# A minibinder against Pasteurellaceae lysozyme

The target is lysozyme from Pasteurellaceae.

Target sequence: MKISEKGINHIIRDEGERLMAYQDIVGIWTIGVGHTGFVDGKPVARGMTITKEKSREILKVDLARFEKAVNANVKVPLTQNQFDALVSLAFNIGEGAFSRSTLVRKLNAGDYQGASQQFLVWKNAGGKVSQGLLNRRKREKALFDE

Starting binder: MSAAFTEDEKEALLYSALSHAIRNRDFESFFRELRSSVRELAELFGVSLREMRDLLRRAFNSLMRERGGRYVSRRNARRMYRAIDEAAR

The two are predicted to dock like this:
């Protein structure tokens, strides 16, 4: 499966989008939706700008590895909304942690409701550190449950 | 009972929180909140403050590798590690 435009919009909302390059708090040049490294062979650097269309193109490429992780590790049928929510989660927590998560284990046992509740478990812990992460987990669960 | 989270899940939650803070340039607010919450998080996870520090350091290490550690400012990385250690004191 591939992420839908709806799922991409959810990720952009949760991650933020910057069309002008900026340095994060550890000094890494970043552009678009959390993109680091290169744009069209040029390193992300001061003064670089991209269009919104280019930012979405870059994000689609960056998401391919997380789409692959969901497709490879979830052995049960998914709706498009469920797939999109899982790609969003994998993008945020990393493909390794996603693949080994209790959420994926419950899904592969056919326990879709138990998997849905795992977003709430992560919400409660995340909320102690970041309100933005708490809100993101709530939105991902809502998408999964649609 | 602290069995609600595996060790990998604890680290991933902290990784996600650190990743969010880094991307939003909210360093001071993030570490202020971290200092005020670290004991609650340790209680929620069922771990000591020392174990909490180790989890935070591992999560930050993973984040640095993911985001291209070659280009990380050594000064800013040291500041992050120091803040983690202070928060778990």
């Amino acid at each position: 499966m591939k992420i839908s435009e709806k799922g991409i919009n959810h990720i952009i909302r949760d991650e933020g989008e910057r069309l002008m390059a900026y340095q994060d708090i550890v000094g890494i040049w970043t552009i678009g939706v959390g993109h680091t490294g290169f744009v069209d062979g040029k390193p992300v650097a001061r003064g670089m700008t991209i269009t919104k269309e280019k930012s979405r193109e870059i994000l689609k490429v960056d998401l391919a590895r997380f789409e692959k992780a969901v497709n490879a590790n979830v052995k049960v049928p998914l709706t498009q909304n469920q797939f999109d929510a899982l790609v969003s989660l994998a993008f945020n927590i990393g493909e390794g942690a996603f693949s080994r998560s209790t959420l994926v284990r419950k899904l592969n046992a056919g326990d879709y409701q138990g998997a849905s509740q795992q977003f709430l478990v992560w919400k409660n812990a995340g909320g102690k550190v970041s309100q933005g992460l708490l809100n993101r987990r709530k939105r991902e669960k809502a998408l999964f449950d649609e | 009972m602290s069995a609600a989270f595996t060790e990998d899940e604890k680290e991933a939650l902290l990784y996600s929180a650190l990743s969010h803070a880094i991307r939003n340039r909210d360093f001071e607010s993030f570490f202020r909140e971290l200092r005020s919450s670290v004991r609650e998080l340790a209680e929620l996870f069922g771990v000591s403050l020392r174990e909490m520090r180790d989890l935070l350091r591992r999560a930050f290490n993973s984040l640095m590798r993911e985001r291209g550690g070659r280009y990380v400012s050594r000064r800013n990385a040291r500041r992050m590690y120091r803040a983690i250690d202070e928060a778990a004191r």

Every structure and every effect on binding described here comes from computation, not experiment.

## The binder's first two helices and leading loop

The first variant swaps E to R at position 40, in the binder's second helix, and ranks about the same as the starting design, which remains the reference. E40 only grazes target K128, whereas R40 hydrogen-bonds to the backbone of target I25. The binder also sits differently, so this is more than a local exchange of contacts.

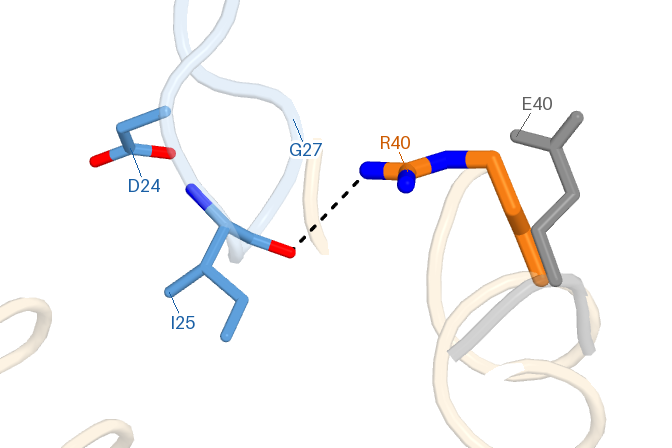
E to R at position 40 near target D24, I25 and G27, with the old binder laid onto the new pose, the old side chain gray, the new one orange and target residues blue. In every panel, a dashed line is a polar contact in that particular model; a bond that most other predictions lack is treated as absent in the text.

Pairing S to E at position 16 with S to E at position 73 leaves predicted binding essentially unchanged. In the first helix, E16 trades the serine's hydrogen bonds to target N92 for a salt bridge with target R137. Loop residue 73 keeps its backbone bond to target V26, while binder R67 loses its links to target D24 and T30. Gains and losses may cancel.

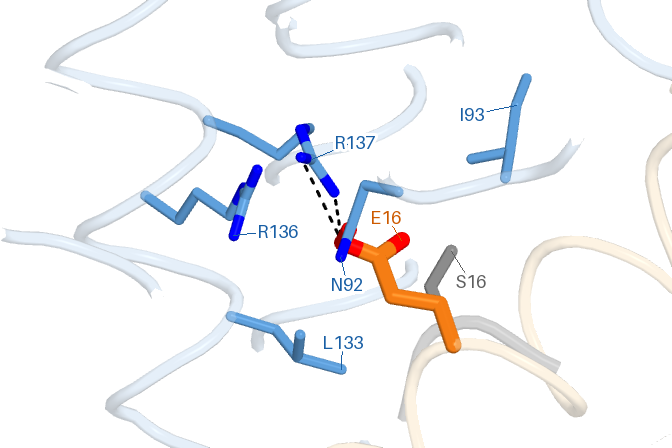
S to E at position 16, with target N92, L133 and R137.

With F to E at position 5 and E to W at position 40, the design ranks worse. F5, in the leading loop, rests on target V121 and A125, a nonpolar patch that probably suits a carboxylate poorly. The variant has no reliable pose, however, and the bulky W40 could also be responsible.

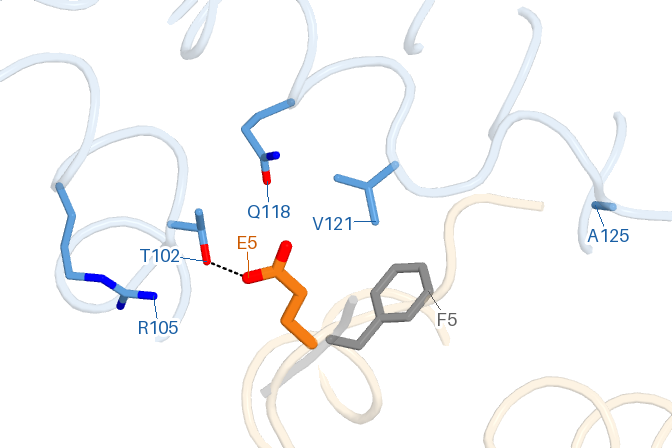
F to E at position 5, with target V121 and A125.

## The third helix and the contacts at target V26 and T102

Swapping M to W at position 64 lowers predicted affinity. M64, in the third helix, lies against target V26, and the variant cannot be placed with confidence. A rigid indole may not fit where a flexible methionine does.

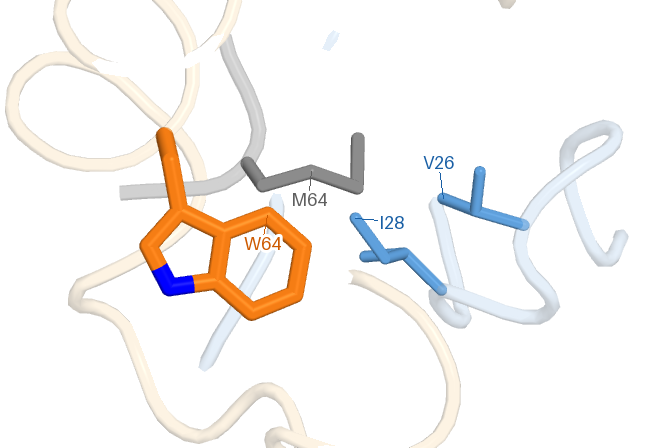
M to W at position 64, with target V26 and I28.

E to D at position 33 plus F to Y at position 60 ranks level with the reference. Both acids at 33, in the second helix, merely brush target V129, and Y60 in the third helix sits more loosely on target V26 than F60 does. Contacts elsewhere come and go, apparently with little net effect.

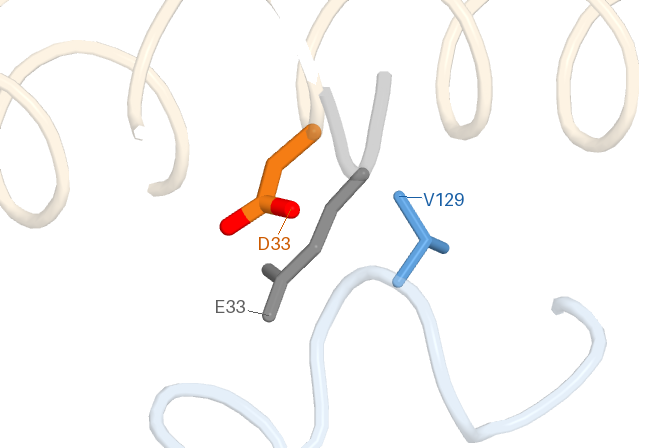
E to D at position 33, with target V129.

Predicted binding is weaker after E to N at position 9. From the first helix, E9 hydrogen-bonds to target T102, including its backbone, and leans on target W122. Asparagine is shorter and neutral, and no dependable pose emerges, perhaps because an amide accepts those bonds less well than a carboxylate.

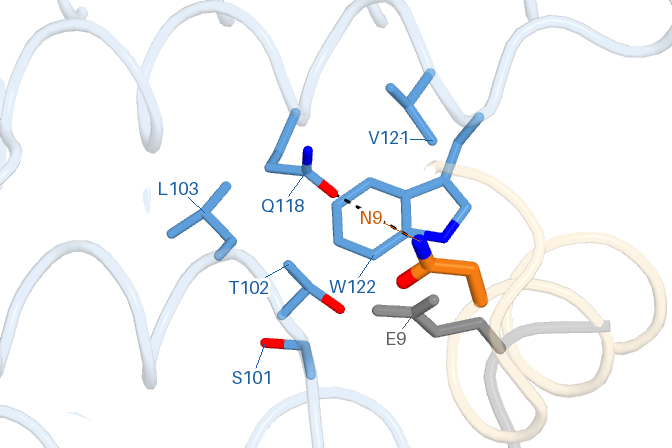
E to N at position 9, with target T102 and W122.

The variant with R to Y at position 67 ranks worse. R67, in the third helix, forms a salt bridge with target D24 and a hydrogen bond with target T30. Tyrosine lacks the charge and flexibility that seem to suit this polar site, and the pose becomes uncertain.

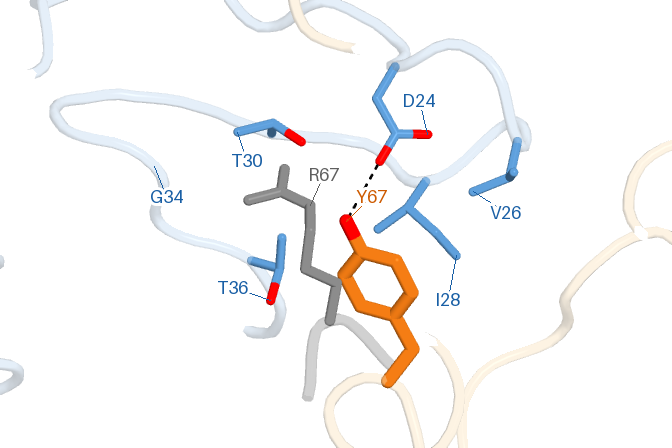
R to Y at position 67, with target D24 and T30.

Predicted affinity drops when F to L at position 5, F to I at position 60 and Y to W at position 71 come together. The phenylalanines cover target V121 and A125 (F5) and V26 (F60), while loop residue Y71 skims target G27 and I28. Lost aromatic surface or added bulk could be the cause, but there is no trustworthy pose to tell them apart.

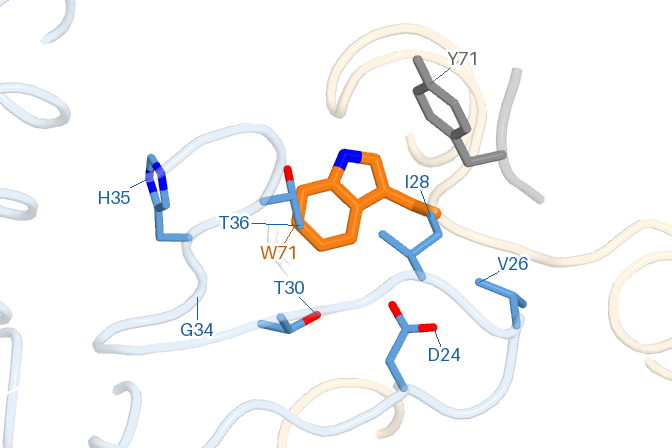
Y to W at position 71 near target V26 and I28, with the variant laid onto the earlier design's pose.

## The first helix and contacts toward target I25 and K128

D to W at position 8 with E to Y at position 9 gives weaker predicted binding and no settled pose. The pair removes both D8's salt bridge to target R100 and the carboxylate that binds target T102. Large aromatics are plausibly poor substitutes at such polar contacts.

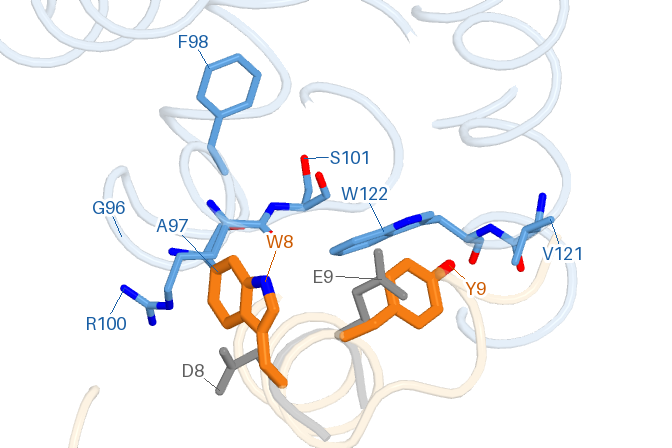
D to W at position 8 and E to Y at position 9 near target R100 and W122, with the variant laid onto the earlier design's pose.

Combining I to L at position 22 and L to R at position 44 ranks worse, and the binder's placement is unclear. I22, in the first helix, fits against target D24, I25 and V26, while L44, in the second, meets target A125 and K128. The altered branching at 22 may matter, as may a positive charge beside that lysine.

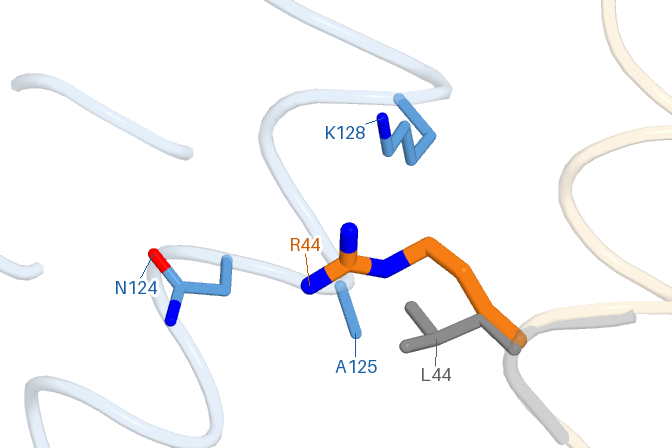
L to R at position 44 near target A125 and K128, with the variant laid onto the earlier design's pose.

R to K at position 79, in the fourth helix, makes no real difference to predicted affinity. R79 has only a glancing contact with target I25 and K79 has no lasting one, so little appears to be at stake.

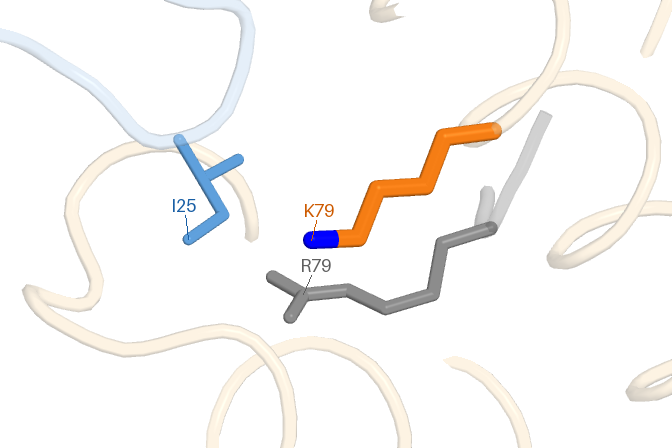
R to K at position 79, with target I25.

The next variant carries R to Y at position 25, F to A at position 30 and F to Y at position 45, and it ranks worse. In the reference, loop residue R25 bonds to the backbone of target Q23, and the second helix sets F30 on target V129 and F45 on target A125. Shrinking F30 may leave a hole, but the pose is unreliable and no swap can be singled out.

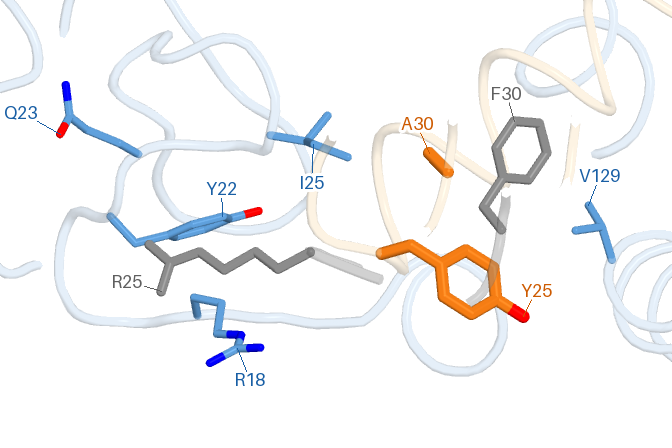
R to Y at position 25 and F to A at position 30, with target Q23 and V129.

L to K at position 41 weakens predicted binding. L41, in the second helix, nestles against target K128 and V129. A lysine would bring like charges together and spoil a nonpolar contact, which may be why no convincing pose is found.

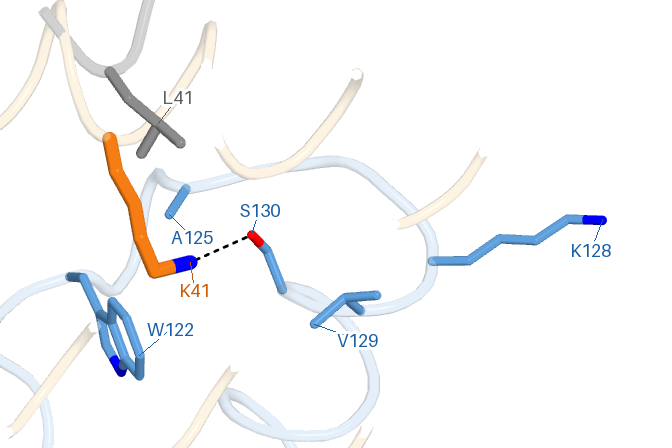
L to K at position 41, with target K128 and V129.

## The leading loop and the helical faces

With A to D at position 4 and F to E at position 27, predicted binding is far stronger, and this variant becomes the reference. Loop position 4 has no persistent target contact before or after, and E27, in the second helix, lies on target I25 as F27 does, so the local contacts do not explain the gain. Elsewhere, binder I22, R23 and R67 gain backbone-mediated hydrogen bonds with target I25, E15 and T36, respectively, while binder S16 and S73 lose bonds to the target's backbone.

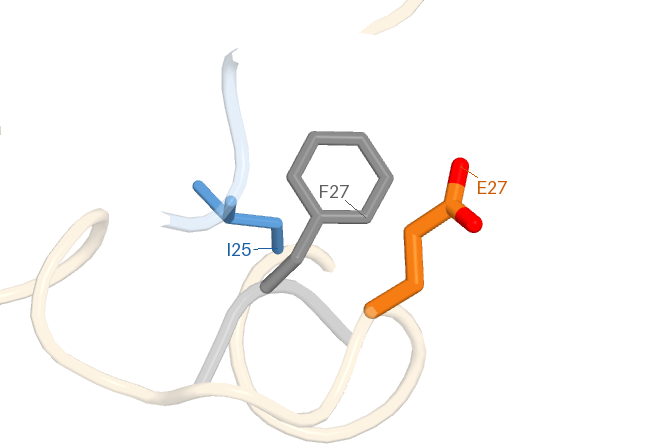
F to E at position 27 beside target I25, with the old binder laid onto the new pose.

On this new reference, R to W at position 67 ranks far worse. The arginine engages target D24, T30 and T36, whereas the tryptophan variant has no credible pose. As with tyrosine, a bulky uncharged ring seems ill suited here.

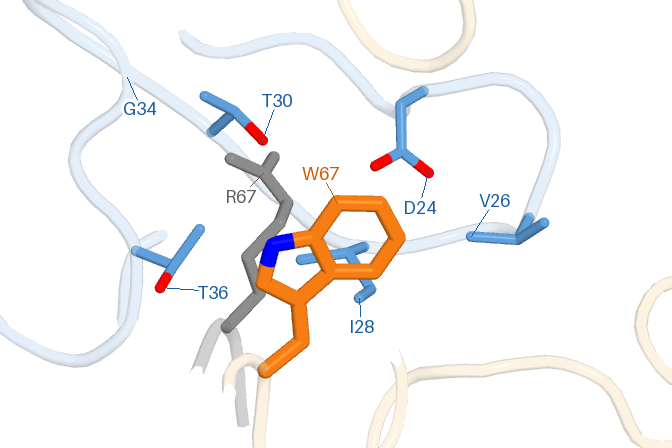
R to W at position 67, with target D24, T30 and T36.

E to D at position 9, A to G at position 12 and L to E at position 44 together raise predicted affinity, and all are carried forward. D9 keeps the hydrogen bonds to target T102, though both it and G12 give up packing on target W122. E44 lies against target N124 and A125, and binder D4 now forms a salt bridge with target K106. No swap can take sole credit, but set beside the asparagine result, D9 suggests that charge matters more than length there.

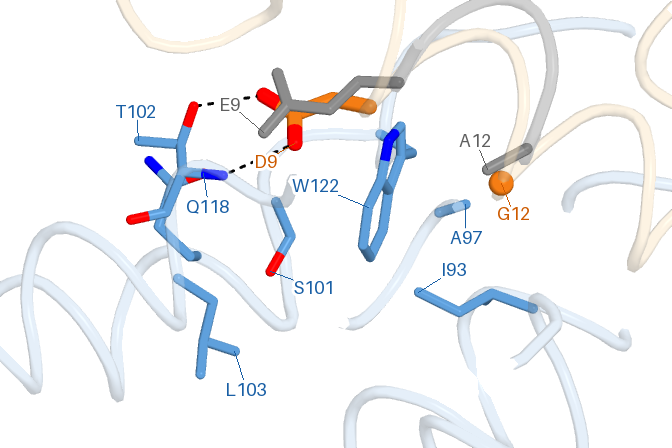
E to D at position 9 and A to G at position 12, with target I93, T102 and W122.

A to L at position 21 ranks better and is kept. A21, in the first helix, makes no consistent target contact, while L21 reaches target V129. The added nonpolar packing probably outweighs binder F5's lost contact with target W122.

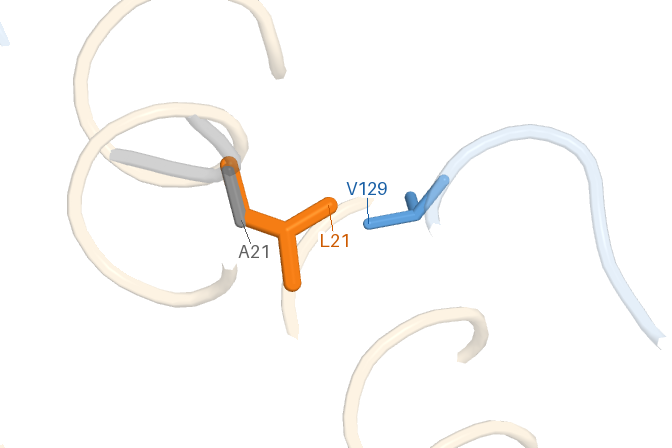
A to L at position 21, with target V129.

## The interface as a whole

That last variant is the best overall, ranking far better than the start with a confidently predicted interface. It carries D4, D9, G12, L21, E27 and E44.

Final binder: MSADFTEDDKEGLLYSALSHLIRNRDEESFFRELRSSVRELAEEFGVSLREMRDLLRRAFNSLMRERGGRYVSRRNARRMYRAIDEAAR

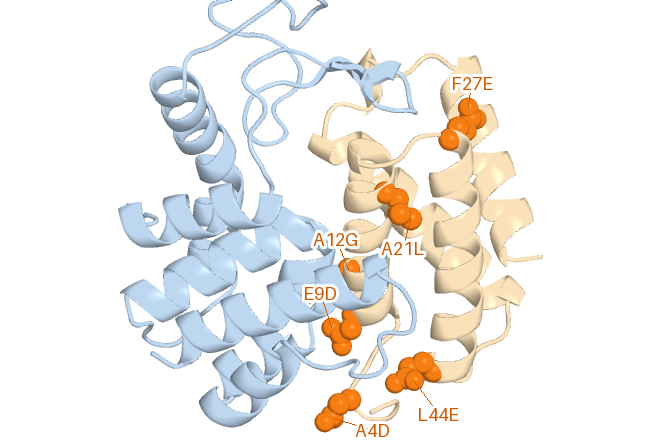
The final complex, with the target pale blue, the binder pale orange and the side chains that differ from the start as orange spheres.

The predictions favor acidic binder residues along the target's R100 to K106 stretch: D8 and E11 pair with target R100, D4 pairs with target K106, and a carboxylate at 9 binds target T102. Nearby they favor nonpolar side chains, with binder F5 on target V121, L13 on W122 and L21 on V129.

Across the site, binder I22, F30, V72 and M80 cover the hydrophobic patch of target I25, V26 and I28. Binder R23 pairs with target E15, and arginine is preferred to the aromatics tried at 67, although its final partners are target T36 and F91 rather than D24.

The predictions argue against asparagine at binder position 9, tryptophan at 64, tyrosine or tryptophan at 67, and lysine at 41. Less certainly, since these swaps come only in combinations, they discourage arginine at 44 and replacing F5, D8 or F30.